Interviewer: The target is the Escherichia coli replication restart protein PriB: TNRLVLSGTVCRAPLRKVSPSGIPHCQFVLEHRSVQEEAGFHRQAWCQMPVIVSGHENQAITHSITVGSRITVQGFISCHKAKNGLSKMVLHAEQIELIDSGD

The starting antibody Fv is: VH: QVQLQQSGPRLVRPSQTLSLTCAISGDSDSKKVKIYSWIRQSPSRGLEWLGRTFSVKKINDDYAVSVKSRITVNPDTSRNQFTLQLNSVTPEDTALYYCAREKVRGDEIIPAFFYWGQGTLVTVSS VL: QSALTQPASVSGSPGQSITISCTGTSSNVGDLNFVSWYQQHPDKAPKVLLYEIIHRASGVSSRFSGSKSGNTASLTISGLQAEDQADYHCSSRTSSFVDVFGGGTKLTVL

The predicted pose of the binder on its target:
């Protein structure tokens, strides 16, 4: 099983591309910060997760996403080599939900 | 309504420890992690965040580099309070001190100061 | 020297829009969404207006809006009113969990 659910805020404007095969892609970075319990102690957890949204079916929701948008992304993770030769992990979005600011 | 009420001395001599207390009322959600901070304000430095602690057992607290060697922020959850201790004060520590709290959404931190105390002007002088 | 740079003062007439800038680096503004804005009237504690760049705190008028471009976050106040005369502070939280404030901006309503 390969399923990740992550909530956070979009910290860079989404970039849109169309692959040579004609498939649309939308890329952004999801920033997450929380307090997690681990081994009887609490710690702050922080990450910036690259997200890619691929395919025509999933593009409509991405037009509502801007810097600061608060969302939950569900999908699978996969690593690939970045230009600098280092592996990076990417969340391939299957579902995206805009969430209420709620303060 | 969450309310923060500060207490503590207003005059502290150089080299002594500045101790302030912040009491919290009106918070009905005992299951959420509470995030407590101290912030001070002076004409020369403006607003300056000093440190943060949490209402739960935690690995570490966060402190501003400028005061890290002298500061402790402690929760006292049994009394719905948290405290500031700043050791070895100098006249440069003269400021208006505020306690403040952030909010959480589930386990997610909303990183802003939504609740502020009334402020305590602390003078450090002989 | 503040880690975040704000203009020392801005002014505007009632009904106009004004913008206050908050400039930092990629590590405290550009790459992160942890910028907040506070309004402070004389002899009062700061009051949060915006958090996470664009989100208004509960009870804050829609006349206040936020944005970010590059390493600069901005607070815009539309339909300027006399009660908007106050000091305005931006803040950011770094990836190492340290908070920093800008130097503050005095807004005068003419």
């Amino acid at each position: 099983t390969n399923r990740l659910v992550l909530s956070g805020t979009v910290c860079r404007a989404p970039l849109r591309k169309v692959s040579p095969s004609g498939i649309p892609h939308c890329q952004f970075v999801l920033e997450h910060r929380s307090v997690q319990e681990e081994a009887g102690f609490h710690r702050q957890a922080w990450c910036q997760m690259p997200v890619i949204v691929s395919g025509h079916e999933n593009q409509a929701i991405t037009h509502s996403i801007t810097v600061g948008s608060r969302i939950t992304v569900q999908g699978f993770i996969s690593c690939h080599k970045a230009k600098n030769g280092l592996s990076k992990m990417v969340l391939h979005a299957e579902q995206i939900e805009l969430i209420d600011s709620g303060d | 309504q969450v309310q923060l009420q500060q207490s503590g001395p207003r005059l502290v001599r150089p080299s002594q420890t500045l101790s302030l207390t912040c009491a919290i009322s009106g918070d009905s959600d005992s299951k959420k992690v509470k995030i407590y901070s101290w912030i001070r304000q002076s004409p020369s430095r403006g607003l300056e965040w000093l440190g943060r602690t949490f209402s739960v057992k935690k690995i570490n607290d966060d402190y501003a580099v400028s005061v890290k060697s002298r500061i402790t922020v402690n929760p006292d959850t049994s009394r719905n309070q948290f405290t500031l201790q700043l050791n070895s004060v100098t006249p440069e520590d003269t400021a208006l001190y505020y306690c403040a709290r952030e909010k959480v959404r589930g386990d997610e931190i909303i990183p802003a100061f939504f609740y502020w105390g009334q402020g305590t002007l602390v003078t450090v002088s002989s | 020297q503040s880690a975040l740079t704000q203009p020392a003062s801005v002014s505007g007439s009632p009904g106009q829009s004004i913008t206050i800038s908050c400039t930092g680096t990629s590590s405290n503004v550009g790459d992160l969404n942890f910028v907040s804005w506070y309004q402070q009237h004389p002899d009062k504690a700061p009051k949060v207006l915006l958090y996470e760049i664009i989100h208004r705190a509960s009870g804050v008028s829609s006349r206040f809006s936020g944005s970010k471009s590059g390493n600069t976050a901005s607070l815009t106040i539309s339909g300027l009113q006399a009660e908007d005369q106050a000091d305005y502070h931006c803040s950011s939280r770094t990836s190492s969990f340290v908070d920093v404030f800008g130097g503050g901006t005095k807004l005068t309503v003419l």

Where do they meet?

Designer: Mostly on PriB's strands. Binder residues carry H: or L: for the heavy or light chain, numbered sequentially along each, and target residues have no prefix. CDR-H2 pairs backbones with His42, and CDR-H3 with Arg33 and Val35. CDR-L1 lies by Thr9 to Arg12 and Glu31, CDR-L2 by Gly68 and Arg70, and CDR-L3 against Trp46. Every structure and outcome here is computed, not measured.

Interviewer: What's the verdict on L:Asn33 to Ser?

Designer: Favourable: predicted binding improves, and this becomes the current lead. The CDR-L1 asparagine hydrogen-bonds to Thr9, Val10 and Glu31, whereas serine only grazes Gln48. However, L:Phe34 now meets Thr9, L:Ile53 meets Val67 and H:Pro111 meets Arg33. The smaller residue may let the surrounding loops settle better.

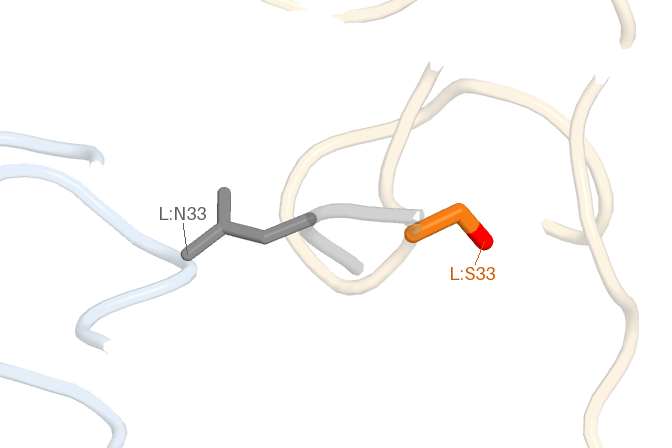
L:Asn33 to Ser, with the old binder laid onto the new pose, the old side chain gray and the new orange; target residues, blue in close-ups, are too distant to appear. Dashes in these pictures mark polar contacts in a single prediction; the description keeps to bonds found in a majority of the models.

Interviewer: Where does L:Ser33 to Tyr land relative to the current lead?

Designer: Probably below it, by prediction. Tyrosine also just brushes Gln48, so its ring adds little, and H:Asp107 loses its backbone bond to Val35. Serine stays.

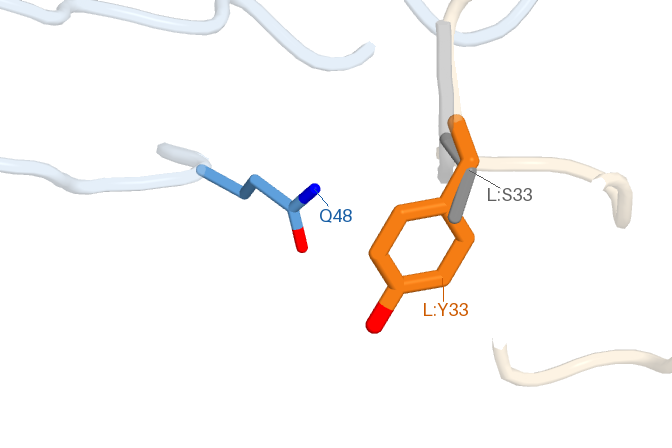
L:Ser33 to Tyr, with Gln48.

Interviewer: True or false: H:Asp107 to Asn costs some binding.

Designer: False; predicted binding is retained. This CDR-H3 residue loses its hydrogen bond to Gln36 but keeps its backbone pairing with Val35, suggesting the charge is dispensable. A tie leaves the current lead in place.

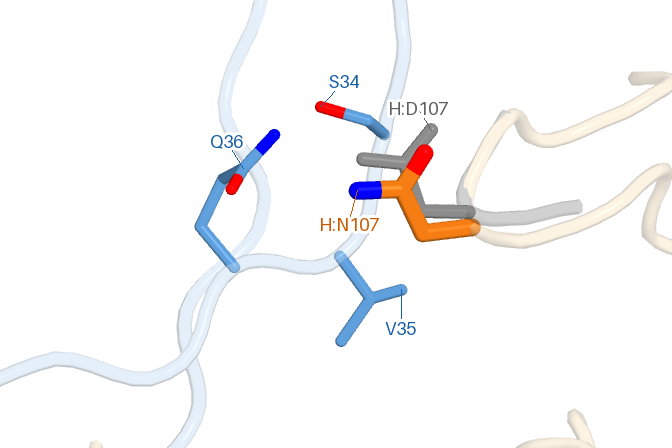
H:Asp107 to Asn, with Ser34, Val35 and Gln36.

Interviewer: Does the H:Ile59 to Trp mutant bind less or more avidly?

Designer: Far less avidly, in the prediction. In CDR-H2, isoleucine rests against Phe41 and Arg43 while pairing backbones with His42. With tryptophan, the binder cannot be placed reliably. The large ring may simply not fit.

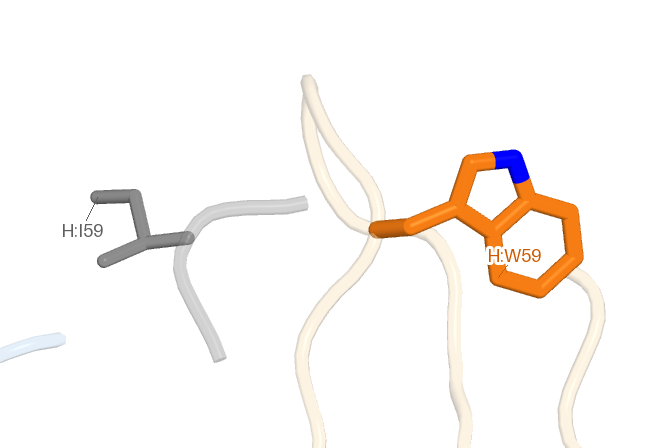
H:Ile59 to Trp, with the old binder laid onto the new pose and no target residue near enough to draw.

Interviewer: What's the verdict on H:Lys58 to Gln with H:Asp107 to Tyr?

Designer: Neutral, with computed binding about unchanged. H:Gln58 touches Phe41 where lysine touches His42, and H:Lys57 loses its backbone pairing with His42. H:Tyr107 gives up Gln36 but keeps the Val35 bond, which needs only main-chain atoms.

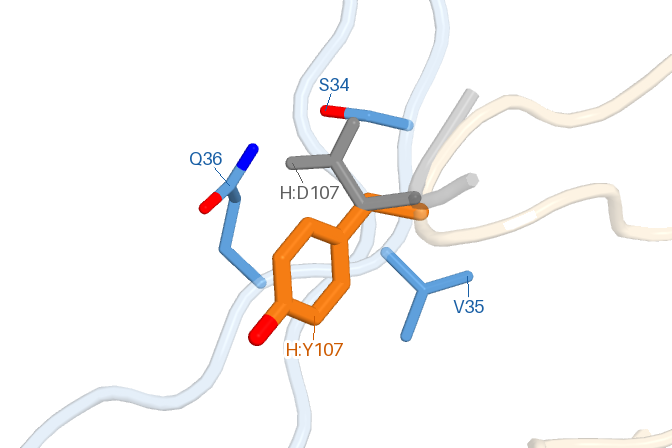
H:Asp107 to Tyr, with Ser34, Val35 and Gln36.

Interviewer: Where does H:Asp107 to Thr land?

Designer: On par with the current lead, as modelled. Again the Gln36 bond goes and the Val35 pairing survives. Threonine suits an extended backbone, and the backbone appears to be what matters here.

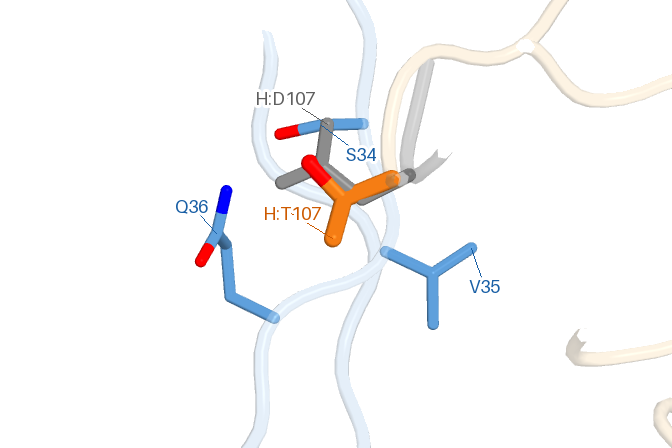
H:Asp107 to Thr, with Ser34, Val35 and Gln36.

Interviewer: True or false: H:Arg105 to Leu costs binding.

Designer: Probably true, by prediction. This CDR-H3 arginine sits against the like-charged Arg70 and hydrogen-bonds to Gly102's backbone. Leucine merely touches Gly102 and Asp103, and H:Lys57 loses its His42 pairing. Those losses may outweigh any relief from repulsion.

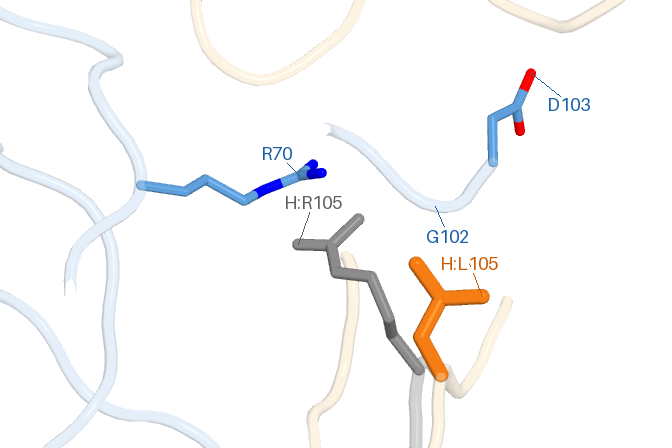
H:Arg105 to Leu, with Arg70, Gly102 and Asp103.

Interviewer: Does H:Val56 to Thr with H:Asp107 to Thr bind less or more avidly?

Designer: Far less avidly, as computed. H:Thr107 keeps the Val35 bond, but H:Thr56 nearly loses valine's contact with His42, and both H:Lys57 and H:Ile59 leave Phe41. Since H:Thr107 alone is tolerated, suspicion falls on H:Thr56 or on the combination.

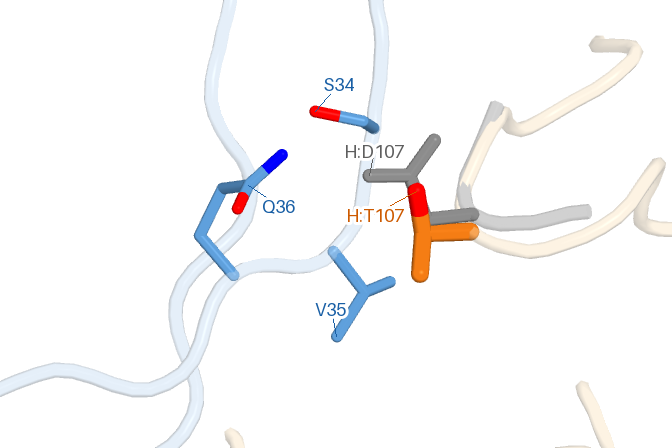
H:Asp107 to Thr in the double mutant, with Ser34, Val35 and Gln36.

Interviewer: What's the verdict on H:Lys58 to Ser with H:Asp107 to Asn?

Designer: Neutral; expected binding hardly moves. Serine trades lysine's packing against His42 for a bond to its backbone and contact with Phe41, while asparagine keeps the Val35 pairing. H:Lys57 loses Phe41 and its His42 pairing, so gains and losses may cancel.

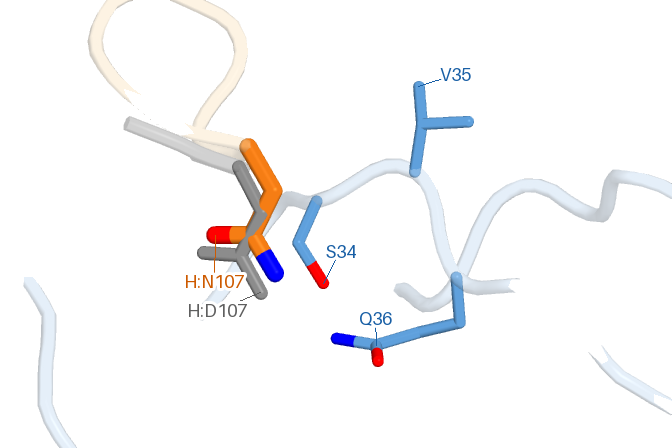
H:Asp107 to Asn in the double mutant, with Ser34, Val35 and Gln36.

Interviewer: Where does H:Lys58 to Ser land by itself?

Designer: Below the current lead in predicted binding. Serine makes the same new contacts, H:Lys57 suffers the same losses, and H:Ile59 comes away from Phe41. The contacts don't clearly explain why the double mutant fares better.

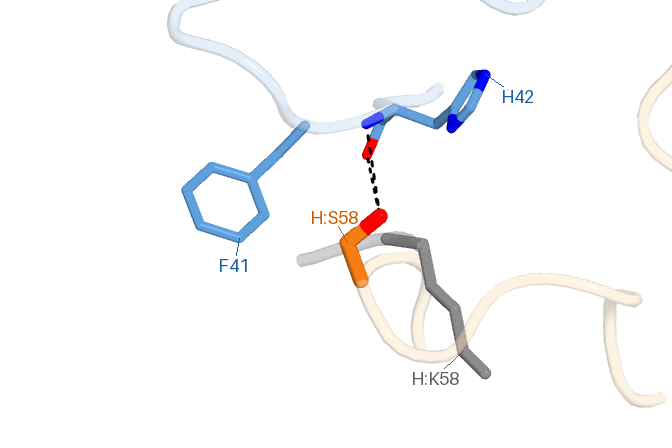
H:Lys58 to Ser, with Phe41 and His42.

Interviewer: True or false: L:Phe34 to Asn costs binding.

Designer: False; it gains predicted binding and becomes the current lead, keeping L:Ser33. The CDR-L1 phenylalanine lies against Thr9, Cys11 and Glu31, while asparagine only skims Glu31 and Arg33. L:Ser33 now reaches Thr9 and Cys11, and L:Asp31 regains a bond to Gln48. Removing a bulky ring from this fairly polar patch may let its neighbours approach.

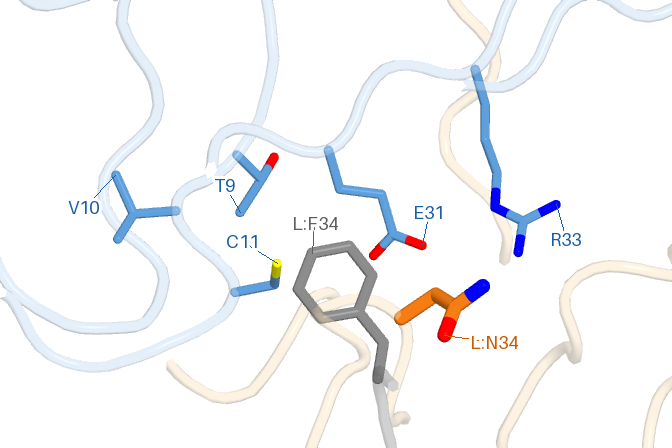
L:Phe34 to Asn, with Thr9, Cys11, Glu31 and Arg33.

Interviewer: Does H:Phe54 to Leu with L:Asn34 to Gly bind less or more avidly?

Designer: Slightly more avidly, by prediction, so both join the current lead. In CDR-H2, leucine exchanges phenylalanine's packing against Val35 and Gln44 for glancing contact with Val35 and His42. Glycine scarcely meets Glu31, and H:Ile109 picks up Gln44. Less bulk may help, but neither mutation can be credited separately.

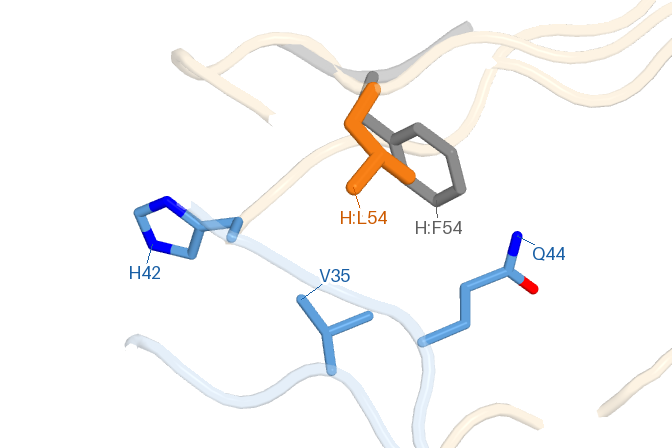
H:Phe54 to Leu, with Val35, His42 and Gln44.

Interviewer: What's the verdict on H:Val56 to Ser with L:Leu32 to Met?

Designer: Neutral, with modelled binding much the same. Serine keeps valine's His42 contact and adds a hydrogen bond, though H:Lys58 leaves His42 and H:Ile59 leaves Arg43. In CDR-L1, methionine, like leucine, only brushes the surface around Cys11, Glu31 and Gln48.

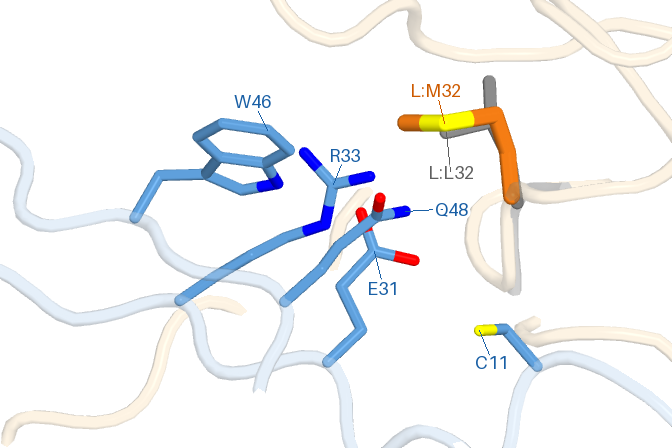
L:Leu32 to Met, with Cys11, Glu31, Arg33, Trp46 and Gln48.

Interviewer: Where does H:Val56 to Thr with L:Gly30 to Glu land?

Designer: Probably below the current lead, as computed. Threonine keeps the His42 contact and hydrogen-bonds there. The CDR-L1 glycine grazes Cys11 and Arg12, but glutamate finds no lasting partner, and H:Ile109 loses Gln44. Both mutants containing H:Thr56 carry a second mutation, so the blame remains uncertain.

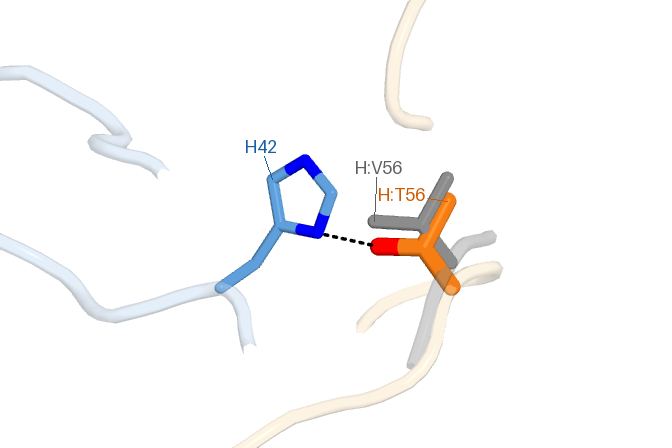
H:Val56 to Thr, with His42.

Interviewer: True or false: H:Lys58 to Ser costs binding in the current lead.

Designer: False; this time predicted binding is retained. Lysine's His42 packing gives way to faint contact with Phe41 and His42, but H:Lys57 keeps its backbone pairing. The mutation's effect seems to depend on the rest of the binder.

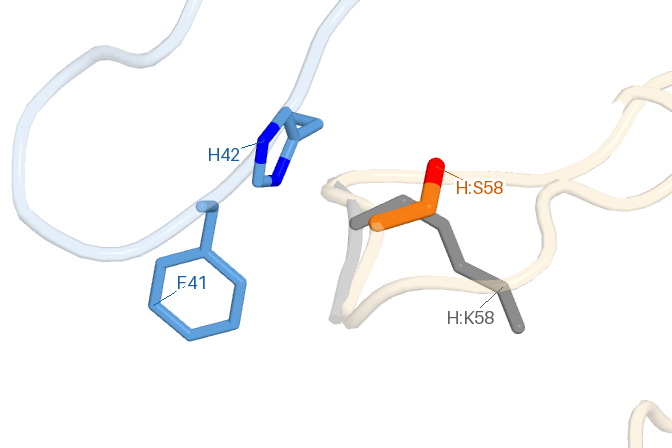
H:Lys58 to Ser, with Phe41 and His42.

Interviewer: Does H:Arg52 to Tyr bind less or more avidly?

Designer: Less avidly, in the prediction. The CDR-H2 arginine hardly reaches Gln44, whereas tyrosine presses against it and forms a hydrogen bond. Yet H:Lys57 loses Phe41 and its His42 pairing, and H:Val33 leaves Val35. The ring may win its contact by displacing others.

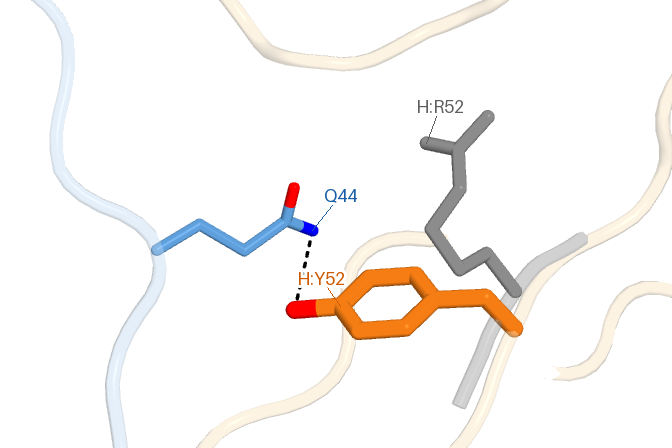
H:Arg52 to Tyr, with Gln44.

Interviewer: What's the verdict on L:His55 to Tyr?

Designer: Unfavourable, with weaker predicted binding. Tyrosine keeps this CDR-L2 histidine's bond to Gly68's backbone and its Arg70 contact, adding a bond to Arg70 and packing against Gly68 and Ser101. Meanwhile L:Ser33 loses packing with Cys11, and L:Glu52 with Thr9, so the larger ring may unsettle the light chain.

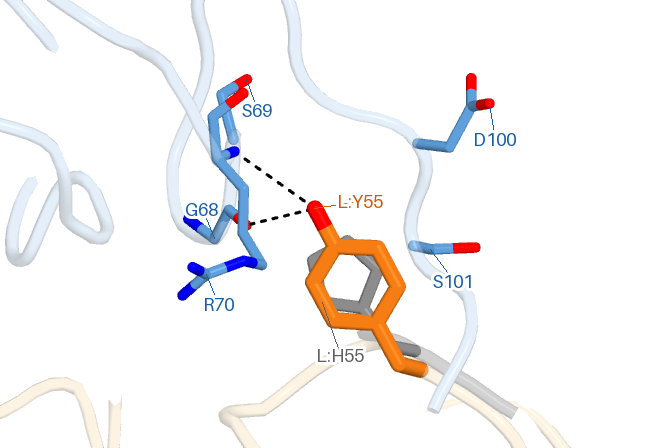
L:His55 to Tyr, with Gly68, Arg70 and Ser101.

Interviewer: Where does L:His55 to Lys land?

Designer: On par, as modelled. Lysine gives up Gly68 and Arg70 for Ser101, while L:Tyr51 and L:Ser58 gain hydrogen bonds to Asp103, which may compensate. Histidine stays.

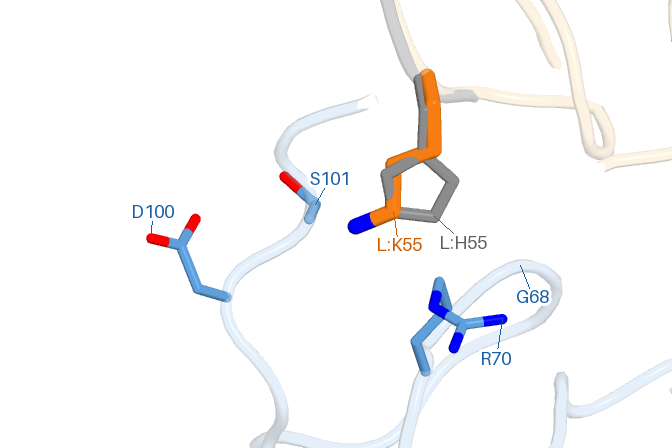
L:His55 to Lys, with Gly68, Arg70 and Ser101.

Interviewer: Which design is best overall?

Designer: The one with L:Asn33 to Ser, L:Phe34 to Gly and H:Phe54 to Leu, predicted to bind far better than the start: VH: QVQLQQSGPRLVRPSQTLSLTCAISGDSDSKKVKIYSWIRQSPSRGLEWLGRTLSVKKINDDYAVSVKSRITVNPDTSRNQFTLQLNSVTPEDTALYYCAREKVRGDEIIPAFFYWGQGTLVTVSS VL: QSALTQPASVSGSPGQSITISCTGTSSNVGDLSGVSWYQQHPDKAPKVLLYEIIHRASGVSSRFSGSKSGNTASLTISGLQAEDQADYHCSSRTSSFVDVFGGGTKLTVL

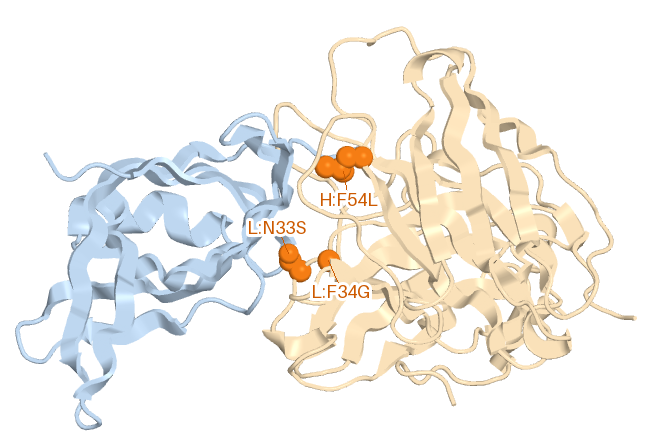
The final complex, with the target pale blue, the binder pale orange and side chains that differ from the start as orange spheres.

Interviewer: What does PriB want from a binder?

Designer: The predictions favour backbone pairing along its strands: H:Lys57 and H:Ile59 with His42, H:Asp107 with Val35, and H:Ile109 with Arg33. Hydrophobic side chains support this, with H:Ile59 against Phe41, H:Ile109 against Val35 and L:Phe97 against Trp46. Acidic ones meet the arginines, L:Asp31 at Arg12, and L:Glu52 and H:Glu108 at Arg70, although no mutant tests them directly.

They also favour small residues in CDR-L1, with serine at L:33 and asparagine or glycine over phenylalanine at L:34. H:107 accepts varied side chains, L:55 takes histidine or lysine, and H:58 takes serine only in some backgrounds.

They argue most clearly against tryptophan at H:59, then tyrosine at H:52 or L:55. Tyrosine at L:33 and leucine at H:105 are probably unhelpful, and threonine at H:56 is suspect. On this surface, leaving room for neighbouring contacts appears to count for more than adding contacts at one residue.